The target, a bacterial oxidoreductase of the short chain dehydrogenase/reductase family, has the sequence: MLENAIVLITGASSGIGAACATLFARSGAKLILVARRQERLQELAAELQQAYGASSYLLTLDVRDRAAVQQAFQSLPPAWAEIDILINNAGLSRGLDKLHSGAVQDWEEMIDTNLKGLLYVTRAVLPGMVERGRGHVVNIGSIAGRQTYPGGAVYCASKAAVRAISEGLKLDLLGTSIRVTEIQPGLVETEFSQVRFRGDRERAAAVYRGLTPLTAMDVAEVVLFAVTRPPHVNLSEVLLLPTDQASTTMVHRR

The starting design, a 64-residue minibinder, has the sequence: RRRRRFFRNEDERKEAEELLKIVKELIKEPEESDDDDDDGFDAADFMFNMAVLRNQLEQMLAQQ

Folding the sequences together gives this model.
Amino acid sequence: MLENAIVLITGASSGIGAACATLFARSGAKLILVARRQERLQELAAELQQAYGASSYLLTLDVRDRAAVQQAFQSLPPAWAEIDILINNAGLSRGLDKLHSGAVQDWEEMIDTNLKGLLYVTRAVLPGMVERGRGHVVNIGSIAGRQTYPGGAVYCASKAAVRAISEGLKLDLLGTSIRVTEIQPGLVETEFSQVRFRGDRERAAAVYRGLTPLTAMDVAEVVLFAVTRPPHVNLSEVLLLPTDQASTTMVHRR
Amino acid sequence: RRRRRFFRNEDERKEAEELLKIVKELIKEPEESDDDDDDGFDAADFMFNMAVLRNQLEQMLAQQ
Repeated sequence: MLENAIVLITGASSGIGAACATLFARSGAKLILVARRQERLQELAAELQQAYGASSYLLTLDVRDRAAVQQAFQSLPPAWAEIDILINNAGLSRGLDKLHSGAVQDWEEMIDTNLKGLLYVTRAVLPGMVERGRGHVVNIGSIAGRQTYPGGAVYCASKAAVRAISEGLKLDLLGTSIRVTEIQPGLVETEFSQVRFRGDRERAAAVYRGLTPLTAMDVAEVVLFAVTRPPHVNLSEVLLLPTDQASTTMVHRR
Repeated sequence: RRRRRFFRNEDERKEAEELLKIVKELIKEPEESDDDDDDGFDAADFMFNMAVLRNQLEQMLAQQ
């Protein structure tokens, strides 16, 4: 389906990014995998090569570092330079304090990663897509970009900015054949909760009792669906929630 | 002056209180940013999930 398409994924080492890498490798894509931790990228690349024979190109970098992003993309070998699909997934959430008590460093990290990092990577990749007349930019947003919640003002602001950028990209790219999709998940359970609790599976499981969050693979399947539509079809925004979640503040435990 | 309860019985209320305690503990656990598994790219869903869960439980318990 995506035989030999070059797919670039930021935040590729875990969660939604790793699930996307797996699903696109299974579909025949060549992967450019971007994350901060080289060992995690090497492990993922080895797994995908073993399972699917997938070729990968690894970029160990922090998307917040504008100069590093520029240099990495300028230095891509010709065999990897024509990127067909960009998945902007790198992001983070720091802190849950009320705004008047929040740590300014946390705010800077979220804005720098979720917004500026997304812009730096997009700015490096998008001109080539426009010149070639083909491409698809997928931004991983959040329901937090649509609705705020107590303790989340800056994270929500960063995701609201991603939503605005996604709309602006679609407007600016009209007539270029480049597609733009924002995927907006709600609750997503990832392996991170298991690692964070240092293997305390009972505590990790307890907070979700009676809930079935999305999996990272649920989100990745929507991403794959979006990029495999006929060329005239653009999924612009996709809000993806667990059945038992209605908003950023309302869930139903069975 | 009676309020409509979110809970059918006292056991459900106690369960919600215990879950909220667990969620608050998980939010407060020290950052171990010097470990490979506390990568900034990995953490976004966890803290968002905790915020949703904390808010839902606090709303249910604060019905007076």

The site combines a largely hydrophobic groove with a rim rich in arginine. The binder's second helix lies in the groove, with F48 among target I143, A144, Y149 and Y155, and N49 hydrogen bonded to target Y208 and the V188 backbone. Its first helix rests on target F197, A206 and V207, while the acidic loop between the helices reaches target R36 and R196.

Every structure and effect described here comes from a computational prediction, and binding has not been measured. Each trial makes substitutions in the parent sequence, the best binder up to that point.

The first trial is E29D+D37E. Binder E29 only grazes target R196, and D37 is just as marginal at target R40. The variant comes out level in the prediction, so the parent sequence stays. D29 still brushes target R196 and E37 brushes target F192. Adjusting the length of two loosely engaged acids probably changes too little to matter.

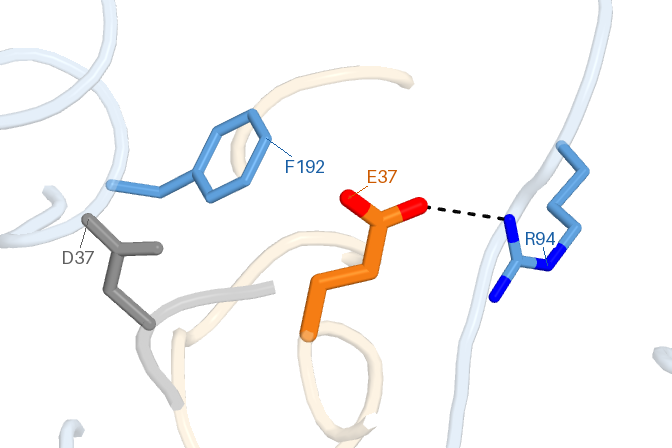
D37E near target R94 and F192, with the old binder laid onto the new pose, the old side chain gray, the new one orange and target residues blue. Only one of the repeated predictions is pictured each time, with dashes for its possible hydrogen bonds; the text goes by what most predictions agree on, which may be fewer bonds.

In D36R+A44E, binder D36 starts with a faint contact to target R37, and A44 packs against target L92. The pair comes out ahead in the prediction and becomes the parent sequence. Binder R36 forms salt bridges to target D106 and E109, and a backbone hydrogen bond to target R94 despite their like charges. E44 packs against target G91, L92 and Y155, hydrogen bonds to that tyrosine and pairs with target K159. Both new residues find complementary charges, a plausible source of the gain, though their shares cannot be separated.

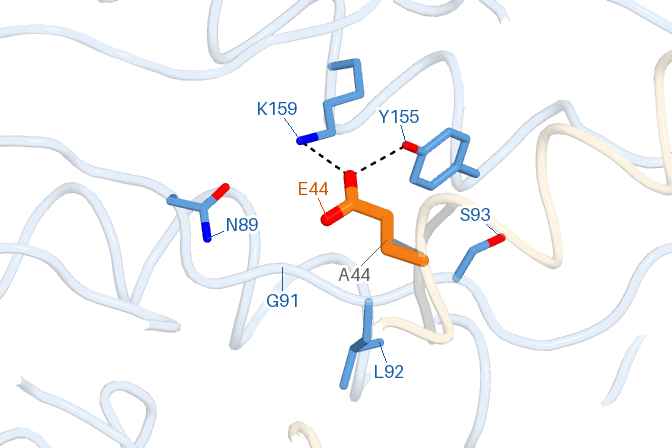
A44E among target G91, L92, Y155 and K159.

E25L+F46L replaces a glutamate paired with target R203 and a phenylalanine lying on target F192 and S193. The prediction puts it neither ahead nor behind, and it is not kept. L25 hardly reaches the arginine, but L46 retains both of the ring's partners. The salt bridge appears dispensable, and an aliphatic side chain seems adequate at position 46.

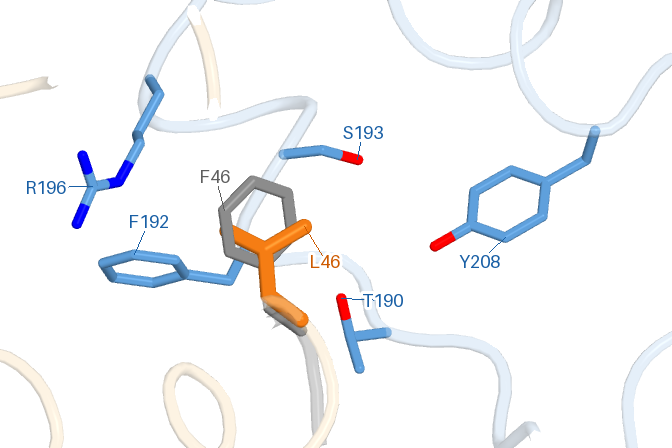
F46L beside target T190, F192 and S193.

Next comes D42M+N49Q. Binder D42 makes a backbone hydrogen bond to target S14 and packs on target G15 and T190, while N49 bonds to target Y208 and the V188 backbone. This variant falls behind in the prediction and is dropped. M42 lies against target S14, E191 and F192, and Q49 keeps the tyrosine bond but loses the backbone one. The pose shifts, and the first helix loses its packing on target V207. Glutamine may be too long for the asparagine's geometry, but the methionine could also be responsible.

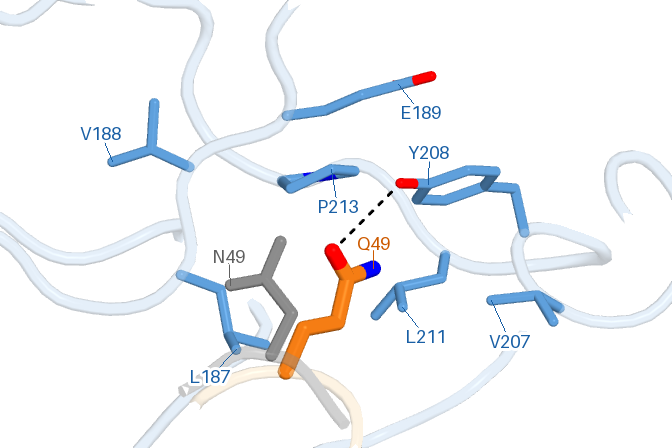
N49Q near target L187, V188 and Y208.

F41Y+N55L alters a loop residue resting on target F192 and V195 and a helical one resting on target T249. The result is a tie, leaving the parent sequence in place. Y41 keeps its packing and adds a hydrogen bond to target R40, while L55 still meets target T249. A hydrogen bond near the rim may gain little over the bonds to water it replaces.

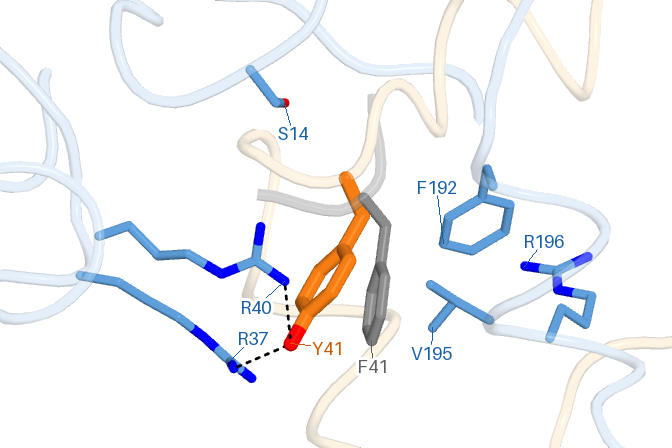
F41Y with target R40, F192 and V195.

Before L26A+P30D, binder L26 lies across target F197 and V207, and P30 touches target F192. The variant draws level in the prediction and is set aside. A26 holds only target F197, and D30 forms a salt bridge with target R196. The binder's loop meanwhile loses contacts with target R36, R37 and R94, so gains and losses may cancel.

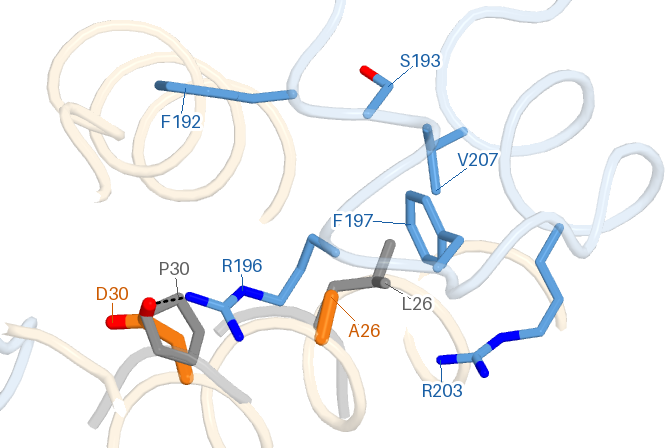
L26A+P30D near target F192, R196, F197 and V207.

E29D+L53F changes the glutamate that skims target R196 and a leucine packed on target V207. Neither sequence pulls ahead, and the parent sequence remains. D29 just reaches target F197, whereas F53 spreads over target L187, V207, Y208 and L211. This hydrophobic patch evidently has room for a ring, although the wider contact brings no predicted advantage here.

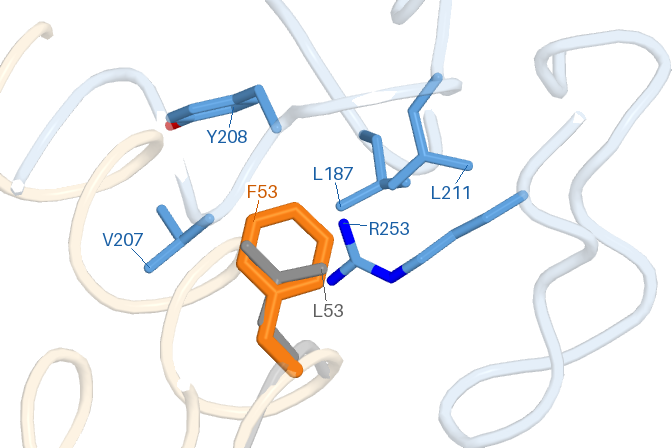
L53F against target L187, V207, Y208 and L211.

Both halves of D38K+D42N fall in the loop, where binder D38 pairs with target R37 and D42 sits against target S14, G15 and T190. The prediction is essentially unchanged, and neither substitution is retained. K38 gives up the salt bridge and only brushes target S193, while N42 hydrogen bonds to target S14. Neither negative charge seems essential, perhaps because the loop can rearrange.

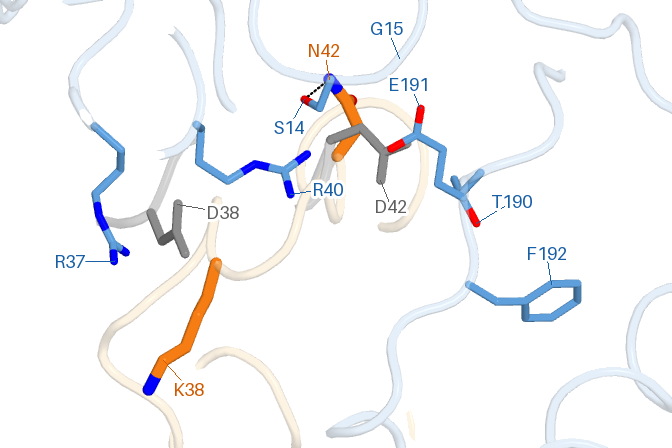
D38K+D42N near target S14, G15, R37 and T190.

L26I+E29M revisits the leucine on target F197 and V207 and the glutamate at the edge of target R196. It finishes even with the parent sequence, which is kept. I26 packs on target F197 but no longer on V207. M29 packs against target R196 and R198 and makes a backbone hydrogen bond to the former. This part of the first helix appears to accept several kinds of side chain.

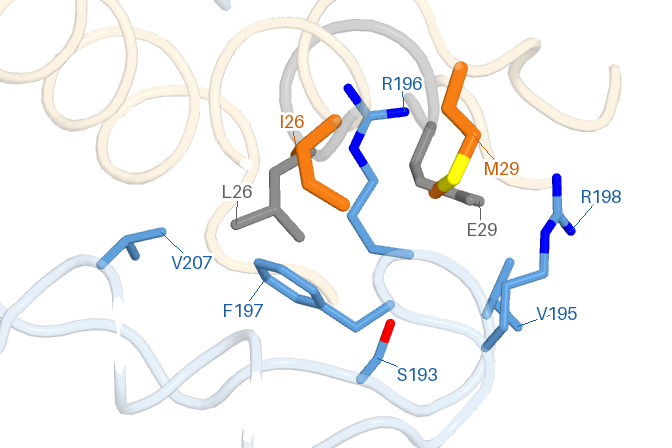
L26I+E29M beside target R196, F197, R198 and V207.

In E29R+F48Q, the same glutamate changes along with a phenylalanine enclosed by target I143, A144, Y149, G186, L187 and T248. The variant comes out behind in the prediction and is discarded. Q48 hydrogen bonds to target S142 and Y155 but loses the ring's packing, and R29 sits near the like charge of target R94. Polar bonds are probably a poor exchange for filling a hydrophobic pocket, though repulsion at position 29 may contribute.

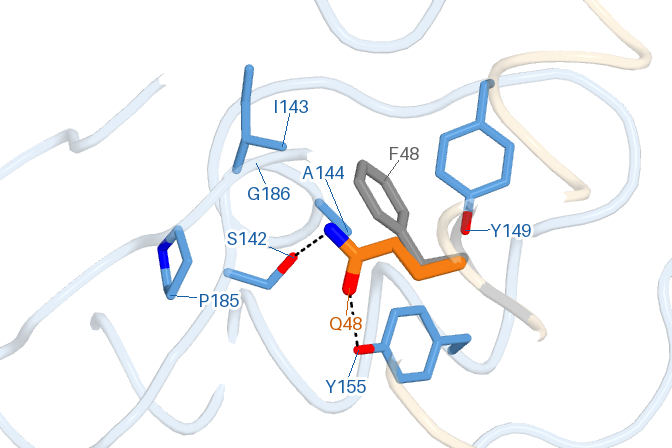
F48Q among target S142, I143, A144, Y149 and Y155.

D37P+F46W replaces an aspartate that now pairs with target R36 and R94 but lies near target E109, together with the ring on target F192 and S193. The two sequences come out about equal, so the parent sequence stands. P37 has no lasting contact. W46 extends its packing to target R196 and F197 and makes a backbone hydrogen bond to target S93. The larger ring may offset the lost salt bridges, or neither change may matter much.

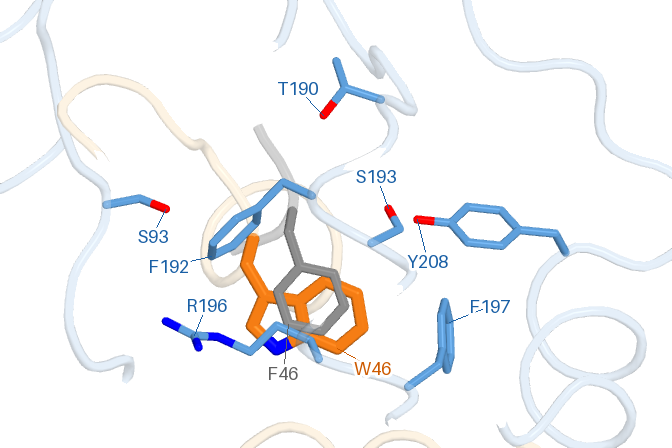
F46W with target S93, F192, S193, R196 and F197.

L26A+G40R shortens the leucine on target F197 and V207 and replaces a glycine whose backbone bonds to target S14 and R40. Little moves in the predicted standing, and the pair is not carried forward. A26 again keeps target F197. Binder R40 loses the glycine's bonds and only skims target R40, F192 and V195, which suggests that the interface does not depend on those bonds.

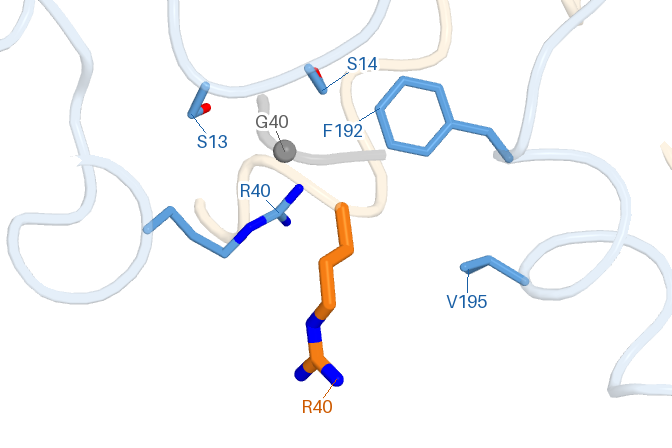
G40R near target S14, R40, F192 and V195.

F46L+V52P acts on the second helix, where F46 meets target F192 and S193, and V52 packs on target L187 and T248. It comes out far behind in the prediction and is rejected. The complex is too uncertain for new contacts to be assigned. Since L46 was tolerated earlier, proline is the likely cause: it lacks the amide hydrogen that a helix needs and could distort the segment that fills the groove.

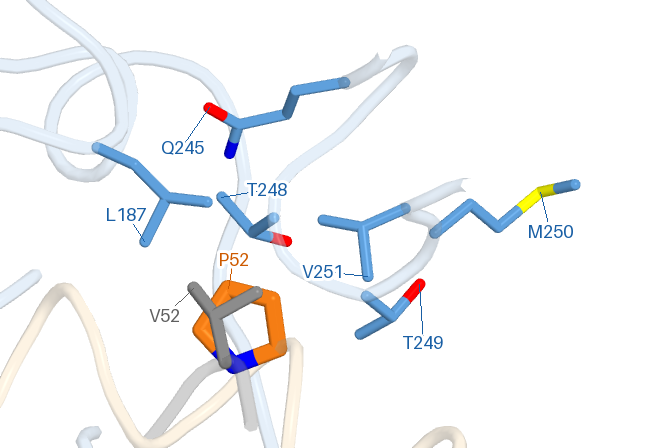
V52P near target L187, T248 and V251.

For L53F+Q56N, the original contacts are binder L53 on target V207 and Q56 on target V251. The prediction places this variant ahead, and both substitutions enter the parent sequence. F53 again covers target L187, V207, Y208 and L211. N56 keeps target V251 and adds a hydrogen bond to the backbone of target T249. Because F53 gave no advantage with its earlier partner, the shorter amide is the likelier contributor, though it is not tested alone.

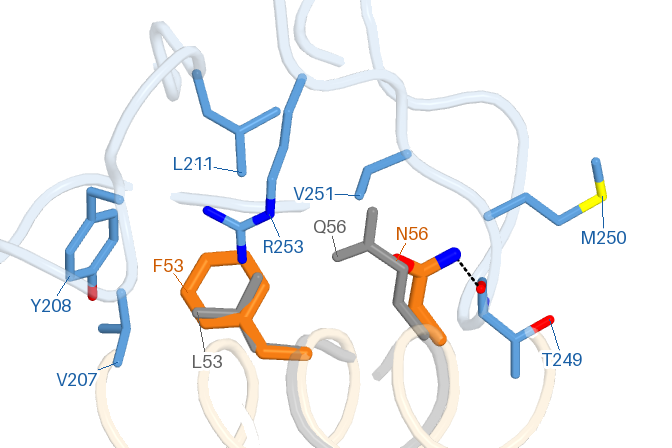
L53F+Q56N beside target V207, Y208, L211, T249 and V251.

P30F+F53L replaces a proline now resting on target F197 and removes the ring spanning target L187, V207, Y208 and L211. It moves ahead in the prediction and takes over as the parent sequence. F30 packs on target F192, and the restored L53 contacts target V207 and Y208. The gain may come from aromatic packing or from removing a proline from the end of the first helix, though the two substitutions are not separated here.

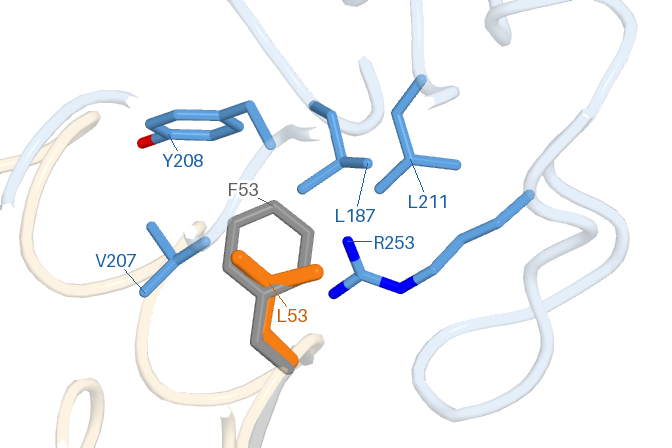
F53L near target L187, V207, Y208 and L211.

R1S+L53F changes a terminal arginine with no persistent target contact and the leucine on target V207 and Y208. The outcome is level, and the parent sequence holds. S1 is equally detached, while F53 regains target L187 and L211. With its partner substitution off the interface, this is the clearest sign that the ring adds little over leucine.

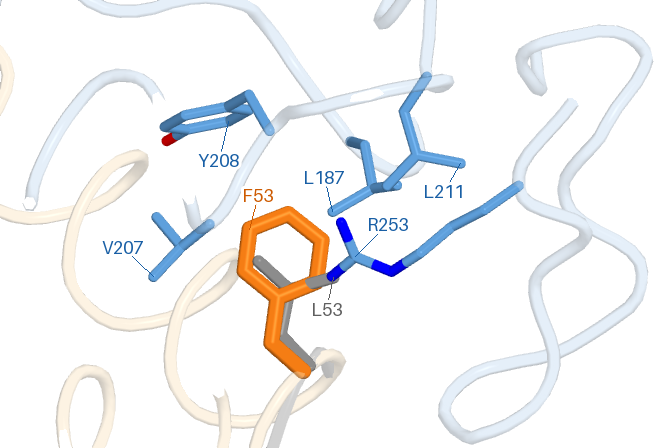
L53F with target L187, V207, Y208 and L211.

A51G+L53F pairs that substitution with one at an alanine packed between target L96 and Y149. The variant keeps pace in the prediction without displacing the parent sequence. G51 barely reaches target L96, and F53 covers its usual patch. Glycine removes packing and generally weakens helices, so the contacts do not readily explain the absence of a penalty.

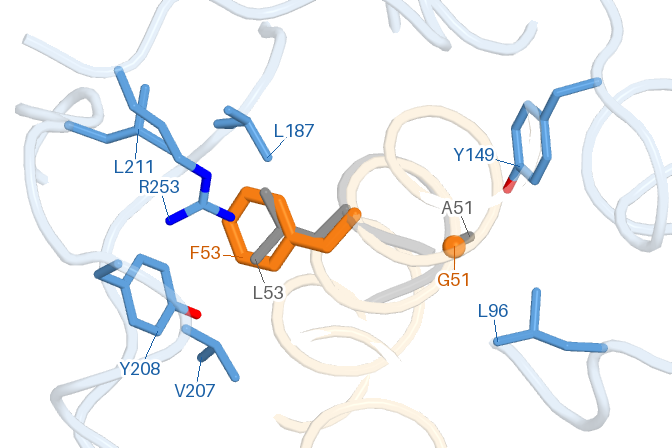
A51G+L53F near target L96, Y149, V207 and Y208.

In I22T+F30L, binder I22 begins on target R203 and V207, and F30 on target F192. The prediction finds no real difference, and the parent sequence is retained. T22 and L30 keep the same partners as the residues they replace. Position 22 seems to tolerate some polarity, and position 30 does not appear to need an aromatic ring.

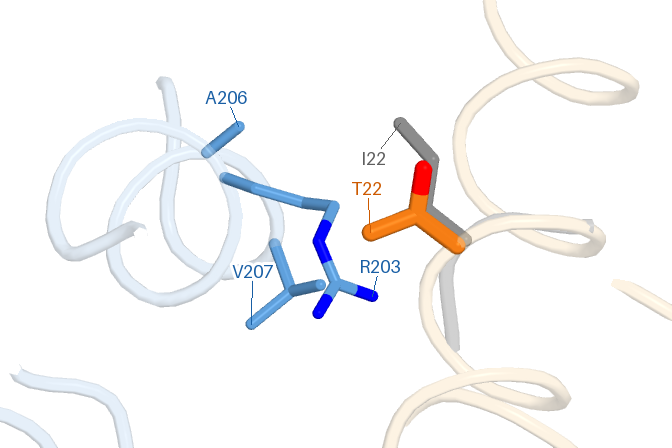
I22T beside target R203, A206 and V207.

The best design carries P30F+D36R+A44E+Q56N and comes out far ahead of the start, with a confidently predicted interface. Its sequence is: RRRRRFFRNEDERKEAEELLKIVKELIKEFEESDDRDDDGFDAEDFMFNMAVLRNNLEQMLAQQ

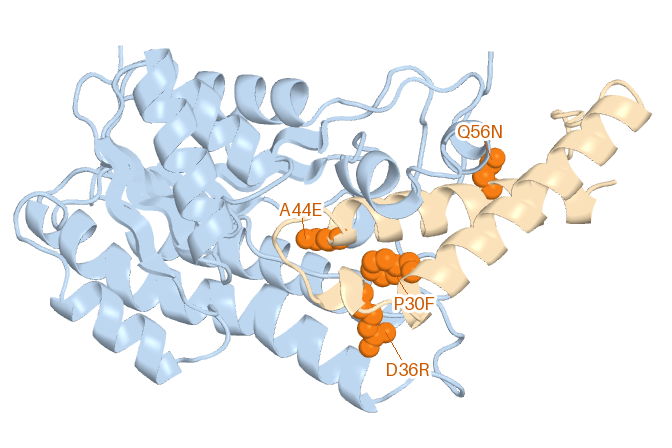
The whole final complex, with the target pale blue, the binder pale orange and the side chains that differ from the start as orange spheres.

For this target, the predictions favor an unbroken second helix in the groove. On the binder, that means a large hydrophobic residue at 48 for the pocket at target I143, A144 and Y149, asparagine at 49 for target Y208 and the V188 backbone, and valine at 52 against target L187 and T248. They also favor glutamate at 44 for target Y155 and K159, arginine at 36 facing target D106, asparagine at 56 for the target T249 backbone, and phenylalanine or leucine at 30 against target F192. These preferences rest on paired substitutions, so each individual assignment is an inference.

Binder positions 46 and 53 accept hydrophobic residues of different sizes, with no clear predicted reward for extra bulk, and much of the first helix and loop is tolerant. The predictions argue most strongly against proline within the second helix. They also caution against a polar residue at 48 combined with arginine at 29, and against lengthening the side chains at 42 and 49 together.